Client: The target is an N-acetylglutamate synthase-like acetyltransferase of the GNAT family, from Pseudomonadota; the chain may be one domain of it. The binder is a 77-residue helical minibinder.
Target sequence: MPDDWLAYQNNSKLIQSDITFKAISDKDMAFLCELYATTRWEEVLQAPWNDQQRLDFLKQQFEAQHKHYLSHYPKAEKLIIKQNKKQIGRIYIDRDETSICLIDVAILPSHRGHGLGTQLLQELLIEAQDDNKKVVIHVENFNPAYAWYLKHGFKQVEDKGVYQYMEWYPE
Starting binder sequence: MTFREALEQLLEEVKDEKKKKQLRALIKEADKVDKDSPYAQLFIESAQRAKIEVKKGGAITREQFSLFQMAINEYQQ

Co-folded model of the target and the binder:
């Protein structure tokens, strides 16, 4: 998915035909915060808080993450995933001459279970293969996505204590 | 009590070596949690509850480890 990842046509079998992509803007911040909260809700349920405290904390965490990504990945392609014009997820990708970093991918719970996450990852791996680049990720400890990345050919390269650094290599 | 001290007390009760290693990694970073933060006391309580469950023969859950990491986390990948 080189420079035109945003606009696939109906002939692509790897991405569902009703899926489109849009670069994030300030108008998307409420959605991105909501999406973030859905990805962390089960963890904050473990805290002895009420739901408003959980949401306030998650908003603070989202804002810190967003600022960090803008500062550390200023050139990254940061996309909203849409289905039938509805915002349903995000995918953030940073590319350099030798590697593609999948910074984050998330889909709303209501839209999971249809293979979209796997299709997105496979499209990224096809791009990486075509460009002869490795794909790199950082996975927090205990994130169930770790096994999903292993299944798709990623290898753990370094245990950094609180997260795992994983790489995928083109053939 | 600090969040680091609460995690250290939890570590004393854990027997599984993999989970001990994971707790040590969290403890190494735990001072990033400001003791005066409004969230610090709530994270301390979460660690204390996990300690009670481990003493009763339970285990630290994945969700509890993830919560502890969120308390510390400058890295969201």
């Amino acid at each position: 998915m080189p420079d035109d990842w945003l606009a696939y046509q109906n002939n692509s079998k790897l991405i569902q035909s009703d899926i489109t992509f849009k670069a994030i803007s300030d108008k998307d911040m409420a959605f991105l915060c909501e999406l973030y909260a859905t990805t962390r809700w089960e963890e904050v349920l473990q805290a002895p808080w009420n739901d408003q405290q959980r949401l306030d904390f998650l908003k603070q965490q989202f804002e810190a993450q967003h600022k960090h990504y803008l500062s550390h990945y200023p050139k990254a392609e940061k996309l909203i995933i849409k289905q039938n014009k509805k915002q349903i997820g995000r995918i953030y990708i940073d590319r350099d001459e030798t590697s593609i970093c999948l910074i984050d991918v998330a889909i709303l719970p209501s839209h999971r279970g249809h293979g979209l996450g796997t299709q997105l990852l496979q499209e990224l791996l096809i791009e990486a293969q075509d460009d002869n680049k490795k794909v790199v990720i950082h996975v927090e400890n205990f994130n169930p996505a770790y096994a999903w990345y292993l299944k798709h050919g990623f290898k753990q390269v370094e245990d950094k204590g609180v997260y795992q650094y994983m790489e995928w290599y083109p053939e | 009590m600090t969040f680091r001290e609460a995690l250290e007390q939890l570590l004393e009760e854990v027997k599984d070596e993999k989970k001990k290693k994971q707790l040590r990694a969290l403890i190494k970073e735990a001072d990033k949690v400001d003791k005066d933060s409004p969230y610090a006391q709530l994270f301390i309580e979460s660690a204390q509850r996990a300690k009670i469950e481990v003493k009763k023969g339970g285990a630290i859950t994945r969700e509890q480890f993830s919560l502890f990491q969120m308390a510390i986390n400058e890295y969201q990948q």
What does the binding site look like?

Consultant: It is a mixed surface. The target's helices supply charged R40, E42 and E43, polar Q46 and Q60, and greasy V44 and F57. Loops add P48, W49, N141, F142 and V162, and strands add E140 and Y163. On the starting binder, helix 3 places Y39, L42 and F43 near W49 and F57. Helix 4 lays L67 and M70 along the E43–V44 stretch, while helix 2 reaches F142 and G161. All of this, structures and outcomes alike, comes from computer prediction scored at the binding interface, not from measurement, so whether any version really binds is unknown.

Client: The first step joins S46H, on helix 3, with Y75I, in the C-terminal loop. What happens?

Consultant: S46H/Y75I underperforms the parent sequence in silico, so the parent stays. S46 only grazes the target's Q46, A47 and P48; H46 rests more firmly on Q46. At 75, both side chains just brush Y163. Elsewhere, Y39 loses W49 and N73 loses its hydrogen bond to E140. That lost polar contact may contribute, but the pair can't be separated.

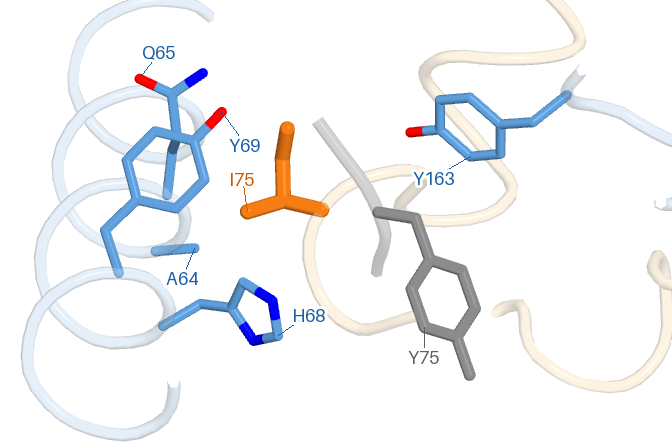
Y75I in close-up, with target residues A64, Q65, H68, Y69 and Y163 (old side chain gray, new one orange, target blue). Throughout, dashed lines are the polar contacts of just the one model drawn; only those that persist from model to model count as bonds in the text.

Client: Next is A25T/Y39V/E63Y, on helices 2, 3 and 4. Is it favorable?

Consultant: It is computed to be unfavorable, and the parent sequence is kept. Y39 lies against the target's W49 and F57 and hydrogen-bonds to Q60; V39 has no steady contact. T25 keeps only a light touch on G161 and N141. Y63 holds E42 and Q46 and adds E43, while R62 lets go of F142. Valine is small and cannot make a side-chain hydrogen bond, which plausibly hurts at 39, though three substitutions moved together.

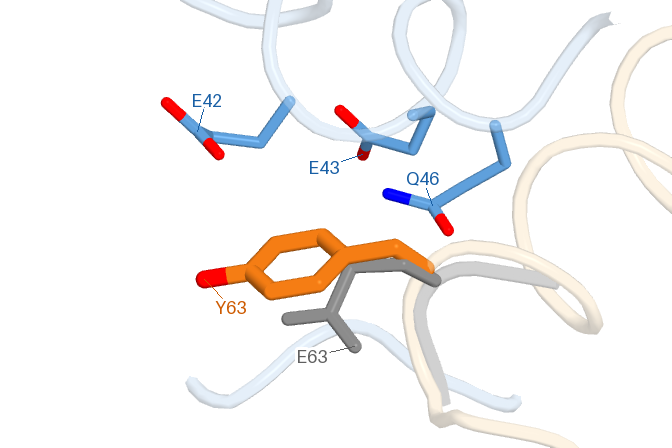
E63Y in close-up, beside target residues E42, E43 and Q46.

Client: And Q22N/E74Q, one on helix 2 and one in the C-terminal loop?

Consultant: Predicted affinity rises, and Q22N/E74Q becomes the parent sequence. N22 still sits against the target's F142, as Q22 does. Q74 gives up a faint touch on H68, and Y39 loses W49. Nothing in these contacts explains the gain, and neither substitution can be credited alone.

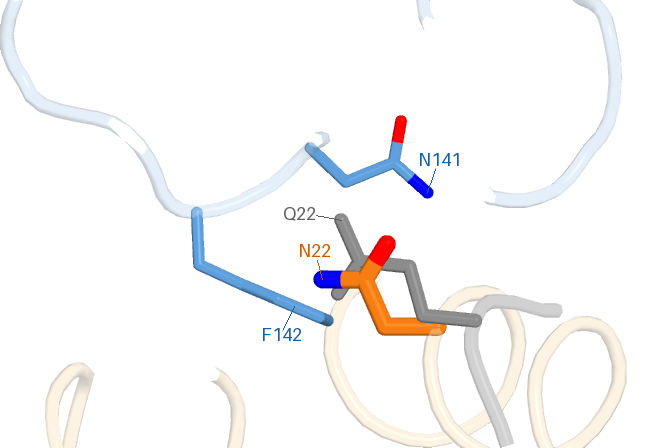
Q22N in close-up, near target residues N141 and F142.

Client: On that new parent, what does Y39F/R49K/M70R do? The first two are on helix 3, the last on helix 4.

Consultant: It is predicted to destabilize the complex, so it is dropped. F39 keeps the target's F57 and Q60 and gains D56, but loses the hydrogen bond to Q60. K49 no longer reaches P48. M70 nestles among R40, V44 and F57; R70 forms salt bridges with E43 and E140, yet loses V44 and sits close to R40. Repulsion between like charges may offset the new bridges, but the step doesn't isolate it.

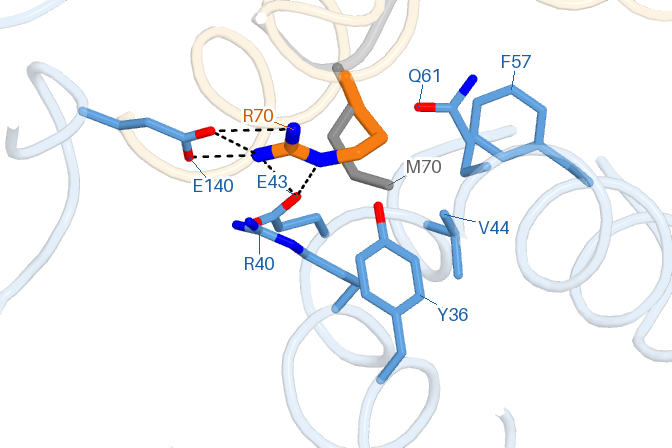
M70R in close-up, among target residues R40, E43, V44, F57 and E140.

Client: What about L42N/E45K on helix 3 with E63R on helix 4? That puts two positive charges in place of negative ones.

Consultant: Predicted affinity stays about level, and the parent sequence is retained. N42 keeps L42's contact with the target's W49 and adds a hydrogen bond to it. K45 settles on P48, which E45 merely grazes. R63 keeps E42 and Q46 and gains E43, and Y39 regains W49. Opposite charges should suit R63 beside two glutamates, yet the richer contacts bring no clear benefit, and they don't say why.

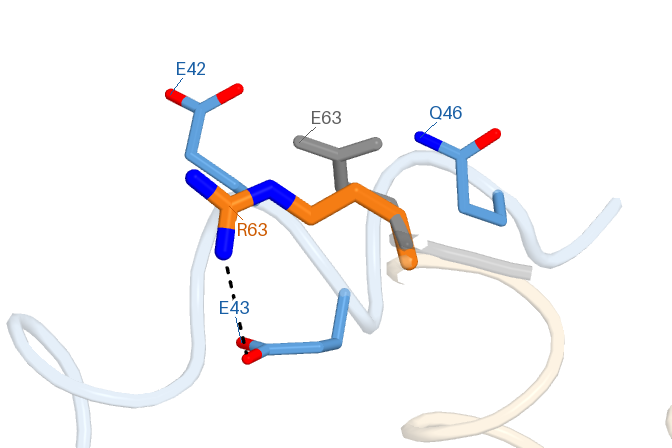
E63R in close-up, facing target residues E42, E43 and Q46.

Client: L26W on helix 2 comes with Q77H at the very end of the chain. Does the bulk help?

Consultant: No, L26W/Q77H underperforms in silico and is not carried forward. W26 leans firmly on the target's V162, where L26 has only a light touch. H77 retains a faint contact with H72 and loses the one with H68. N22 even gains contact with N141, including a hydrogen bond. The contacts look fuller, so they don't account for the decline.

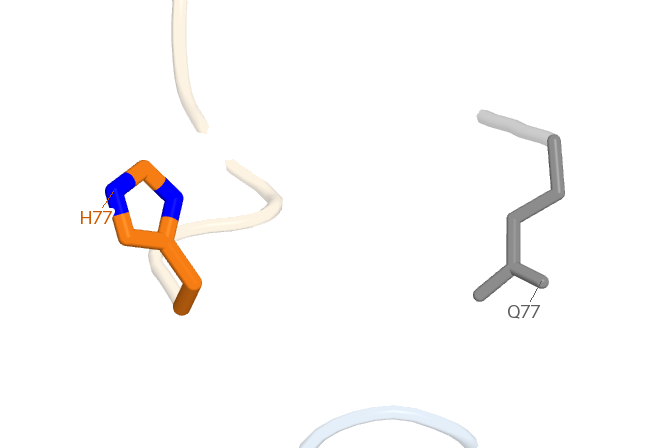
Q77H in close-up, the old binder laid onto the new pose, with no target residue close enough to be drawn.

Client: Then P38S/Y75L, in two different loops?

Consultant: This one is computed to be unfavorable, and the parent sequence stands. In this parent, Y75 lies against the target's A64, Q65, H68 and Y69; L75 has no steady contact. S38 loses a faint touch on Q60. Y39 regains W49, and Q74 reaches F57 and hydrogen-bonds to Q60, but these gains don't rescue the result. Leucine lacks tyrosine's aromatic ring, which may matter beside H68 and Y69.

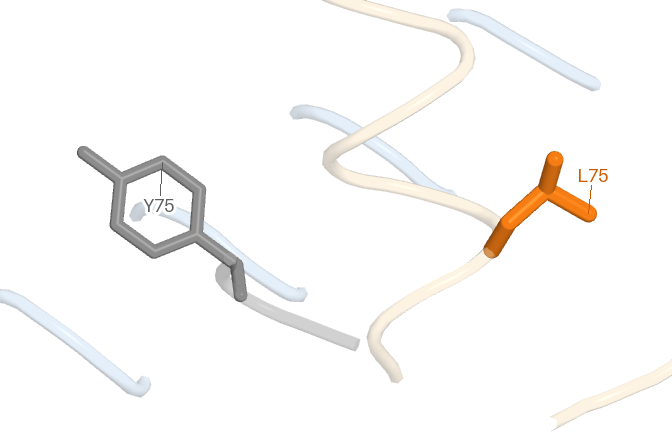
Y75L in close-up, the old binder laid onto the new pose, with no target residue close enough to be drawn.

Client: E29Q/Y39H/E45R touches helix 2 once and helix 3 twice. How does it fare?

Consultant: Predicted affinity falls, and the substitutions are set aside. H39 keeps the target's F57 and the hydrogen bond to Q60, but no longer lies against Q60. Q29 loses a slight contact with V162, R45 grazes P48 much as E45 does, and R49 comes off P48. Histidine is smaller than tyrosine, so it may fill this spot less well, though the other changes could share the blame.

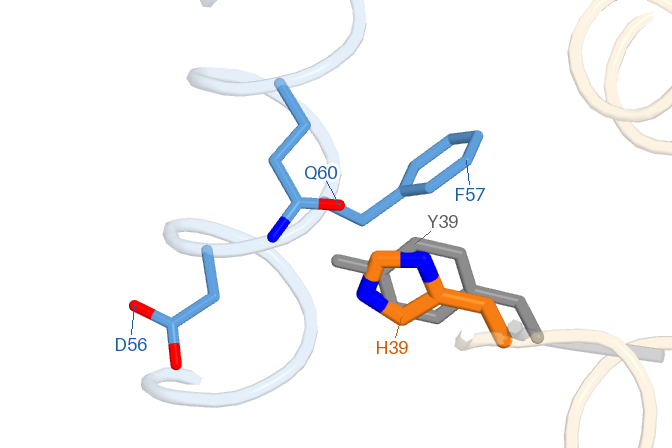
Y39H in close-up, by target residues D56, F57 and Q60.

Client: F43Y on helix 3, I72L on helix 4 and N73R in the loop after it: what do they do together?

Consultant: They are predicted to destabilize the complex strongly, and the parent sequence remains. Y43 keeps the target's F57 but loses W49, and L72 loses V162. R73 gains a hydrogen bond to Y36 and a salt bridge with E140, but comes close to R40. Further off, L67 loses Q46 and Y75 loses Q65 and H68. The widespread loss of contact may outweigh the new polar links; no single change can be blamed.

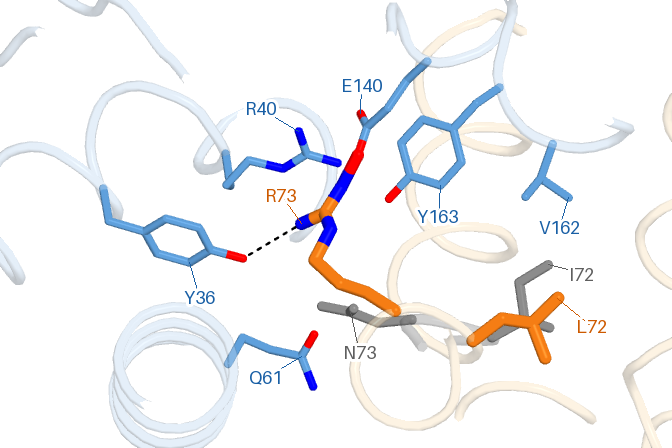
N73R and I72L in close-up, with target residues Y36, R40, E140, V162 and Y163.

Client: Next, Y39L/E63D, on helices 3 and 4. Both look modest.

Consultant: Even so, predicted affinity drops steeply, and the parent sequence is kept. Y39 holds the target's F57 and Q60, and E63 sits on E42 and Q46. For L39 and D63, the prediction gives no placement reliable enough to read contacts from. Leucine lacks both the ring and the hydroxyl of tyrosine, a plausible part of the loss, but this step cannot separate it from E63D.

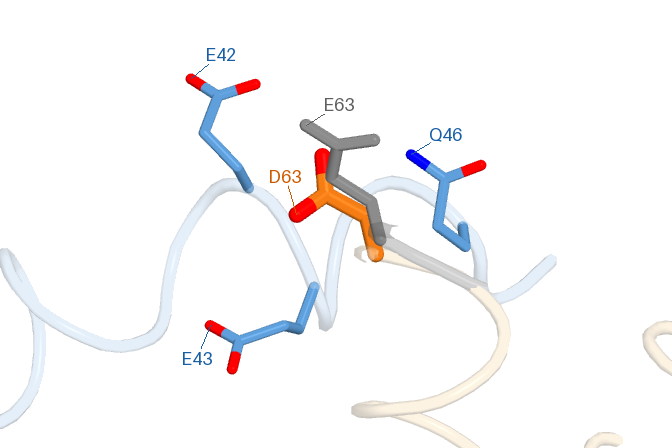
E63D from the Y39L/E63D step in close-up, near target residues E42, E43 and Q46.

Client: E63D appears again, now with its helix 4 neighbour: E63D/Q64N. Better or worse?

Consultant: Worse: the pair underperforms in silico and is not kept. D63 holds the target's Q46 and gains E43 but loses E42, and N64 merely skims Q46, where Q64 sits firmly. M70 gains E43 while L67 loses it. Both new side chains are one carbon shorter, which may weaken their reach.

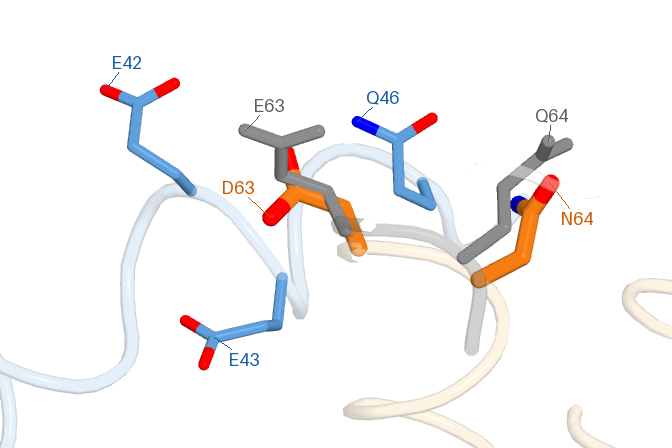
E63D and Q64N in close-up, against target residues E42, E43 and Q46.

Client: And E45Q on helix 3 with S66L on helix 4?

Consultant: The outcome is close to neutral in silico, so the parent sequence stays. Q45 grazes the target's P48 just as E45 does. L66 keeps E43 and adds E140, and N22 gains a hydrogen bond to N141. A nonpolar leucine has little to offer two acidic residues, which may be why the extra contact doesn't pay.

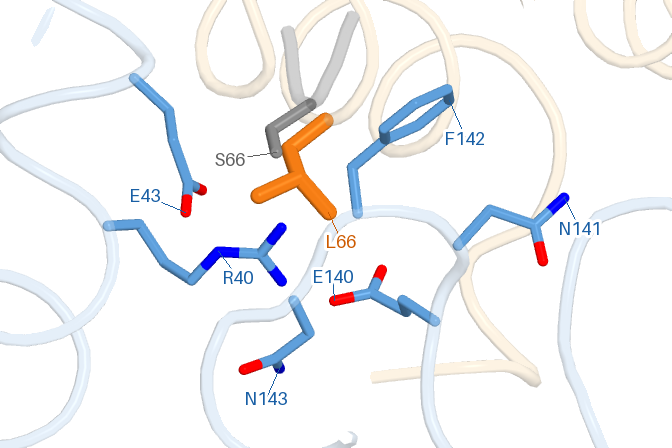
S66L in close-up, near target residues E43, E140 and F142.

Client: F43I/Q64L puts aliphatic side chains on helices 3 and 4. Does the site accept them?

Consultant: It tolerates them: predicted affinity is essentially unchanged, and the parent sequence is retained. I43 still covers the target's W49 and F57, and L64 still rests on Q46. Y39 gains D56 but loses its hydrogen bond to Q60. L42's backbone bonds to W49 and T61 bonds to Q46, while L67 leaves Q46. These gains and losses may roughly cancel.

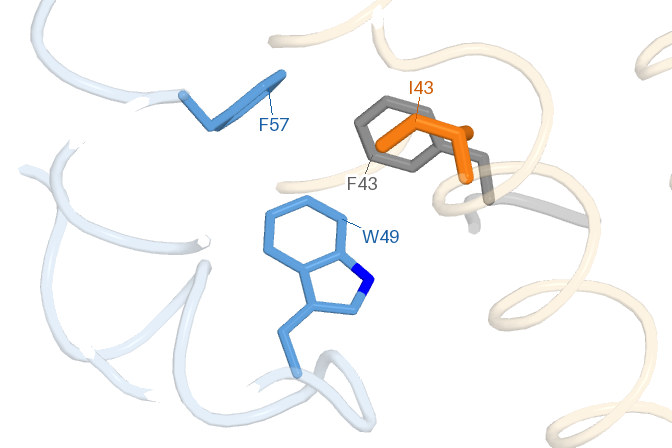
F43I in close-up, beside target residues W49 and F57.

Client: Now Y39W on helix 3, A59S in a loop and S66G on helix 4?

Consultant: Y39W/A59S/S66G outperforms in silico and becomes the new parent sequence. W39 keeps the target's F57 and the hydrogen bond to Q60, and spreads onto W49, Q53 and D56. Position 59 has no steady contact before or after. G66 only skims R40, E43 and F142, where S66 sits on E43. Tryptophan's larger aromatic surface is a likely contributor, though the step doesn't isolate it.

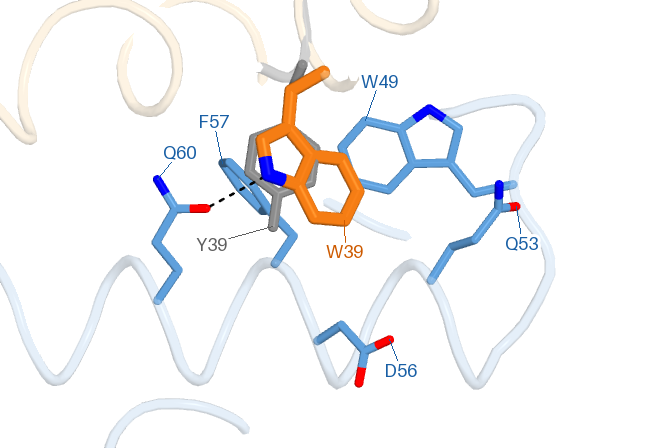
Y39W in close-up, among target residues W49, Q53, D56, F57 and Q60.

Client: L42G on helix 3 with N73E in the C-terminal loop removes a greasy side chain and adds a negative charge. What follows?

Consultant: The complex is predicted to be stabilized, and L42G/N73E is carried forward. G42 just skims the target's P48 and W49, where L42 rests on W49. E73 keeps the hydrogen bond to Y163 but loses the one to E140, now a nearby like charge. The side chains of S46 and Q69 gain hydrogen bonds to the backbones of Q46 and V162, while L67 loses V44. Those new bonds may help; the direct changes at 42 and 73 don't explain the gain.

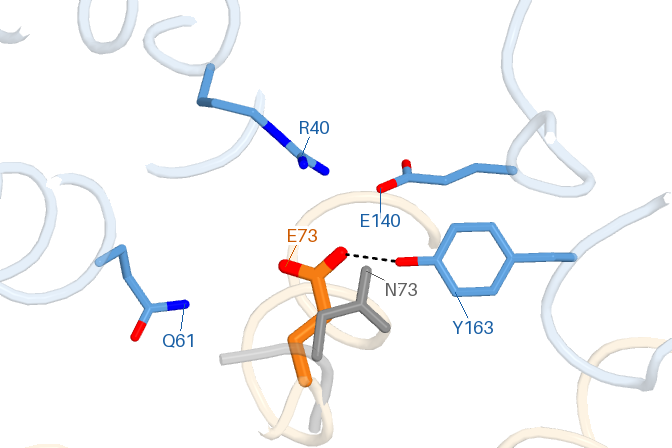
N73E in close-up, near target residues R40, Q61, E140 and Y163.

Client: Next comes Q64I on helix 4, with Q76E near the end of the chain.

Consultant: The predictions show no real change, so the parent sequence holds. I64 rests on the target's Q46 as Q64 does, and E76 gains only a faint touch on H68. With so little altered at the interface, a flat result is unsurprising.

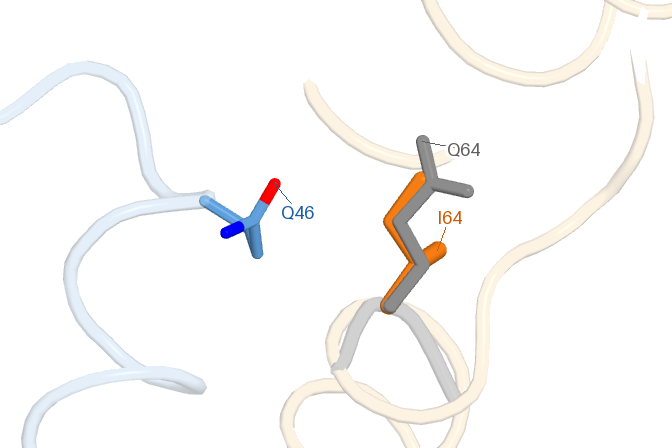
Q64I in close-up, against target residue Q46.

Client: And L26H/E29T on helix 2 with E63D on helix 4?

Consultant: Predicted affinity is about the same, and the parent sequence is unchanged. H26 keeps a light touch on the target's V162, and T29 loses its own. D63 holds E42, E43 and Q46, with its charge close to E42. R62 gains N143 and Q77 gains H68, but I72 loses V162 and E73 loses its hydrogen bond to Y163. Mixed gains and losses may balance out.

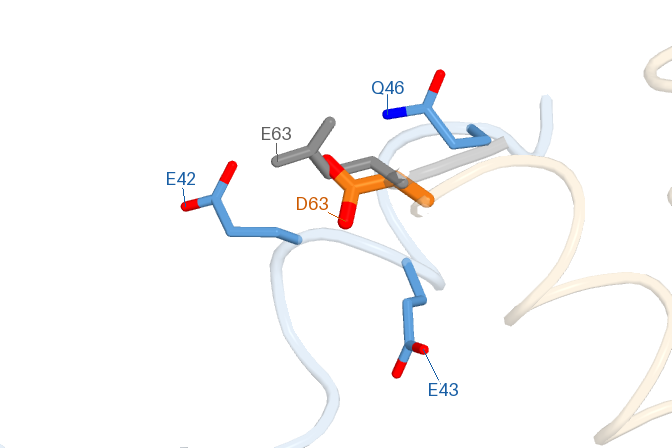
E63D from the L26H/E29T/E63D step in close-up, with target residues E42, E43 and Q46.

Client: Which sequence comes out on top?

Consultant: The one carrying Q22N/E74Q, Y39W/A59S/S66G and L42G/N73E. It far outperforms the starting binder in silico, and its interface is predicted with confidence.
Final binder sequence: MTFREALEQLLEEVKDEKKKKNLRALIKEADKVDKDSPWAQGFIESAQRAKIEVKKGGSITREQFGLFQMAIEQYQQ

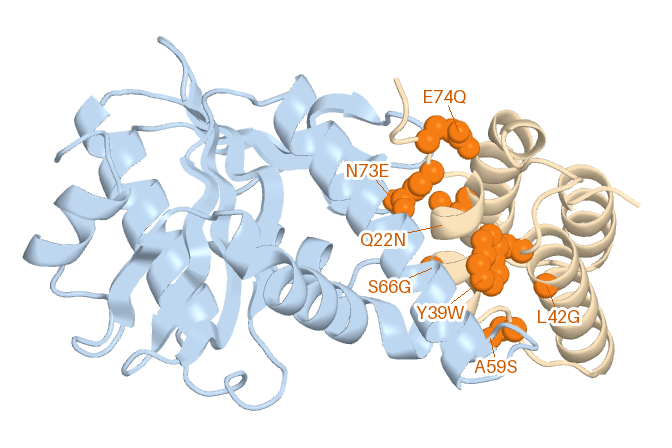
The whole final complex, target pale blue and binder pale orange, with the side chains that differ from the start as orange spheres.

Client: So what does this target want from a binder?

Consultant: The predictions favor a large aromatic at 39 that covers F57 and also hydrogen-bonds to Q60. Tryptophan appears in a gain, while valine, phenylalanine, histidine and leucine all appear in losses, always with other substitutions. At 43, a hydrophobic side chain against W49 and F57 seems sufficient, since isoleucine holds level with phenylalanine. On helix 4, M70 suits the patch formed by V44, F57 and the greasy part of R40; arginine there coincides with a loss.

Elsewhere, N22 and Q69 serve the loops at N141–F142 and V162 with polar contacts. Y75 is worth keeping against A64, Q65 and H68, since isoleucine and leucine both come with losses. Position 64 accepts leucine or isoleucine on Q46, while the shorter asparagine appears in a loss. Position 63 is ambiguous: aspartate ranges from neutral to far worse depending on its partners, and arginine is neutral beside E42 and E43.

Avoid placing positive charge near R40 without weighing the cost: R70 and R73 both gain salt bridges, yet both belong to losing combinations. Nor is more contact always better. Glycine at 42 and 66 belongs to winning combinations, while W26 adds contact in a losing one.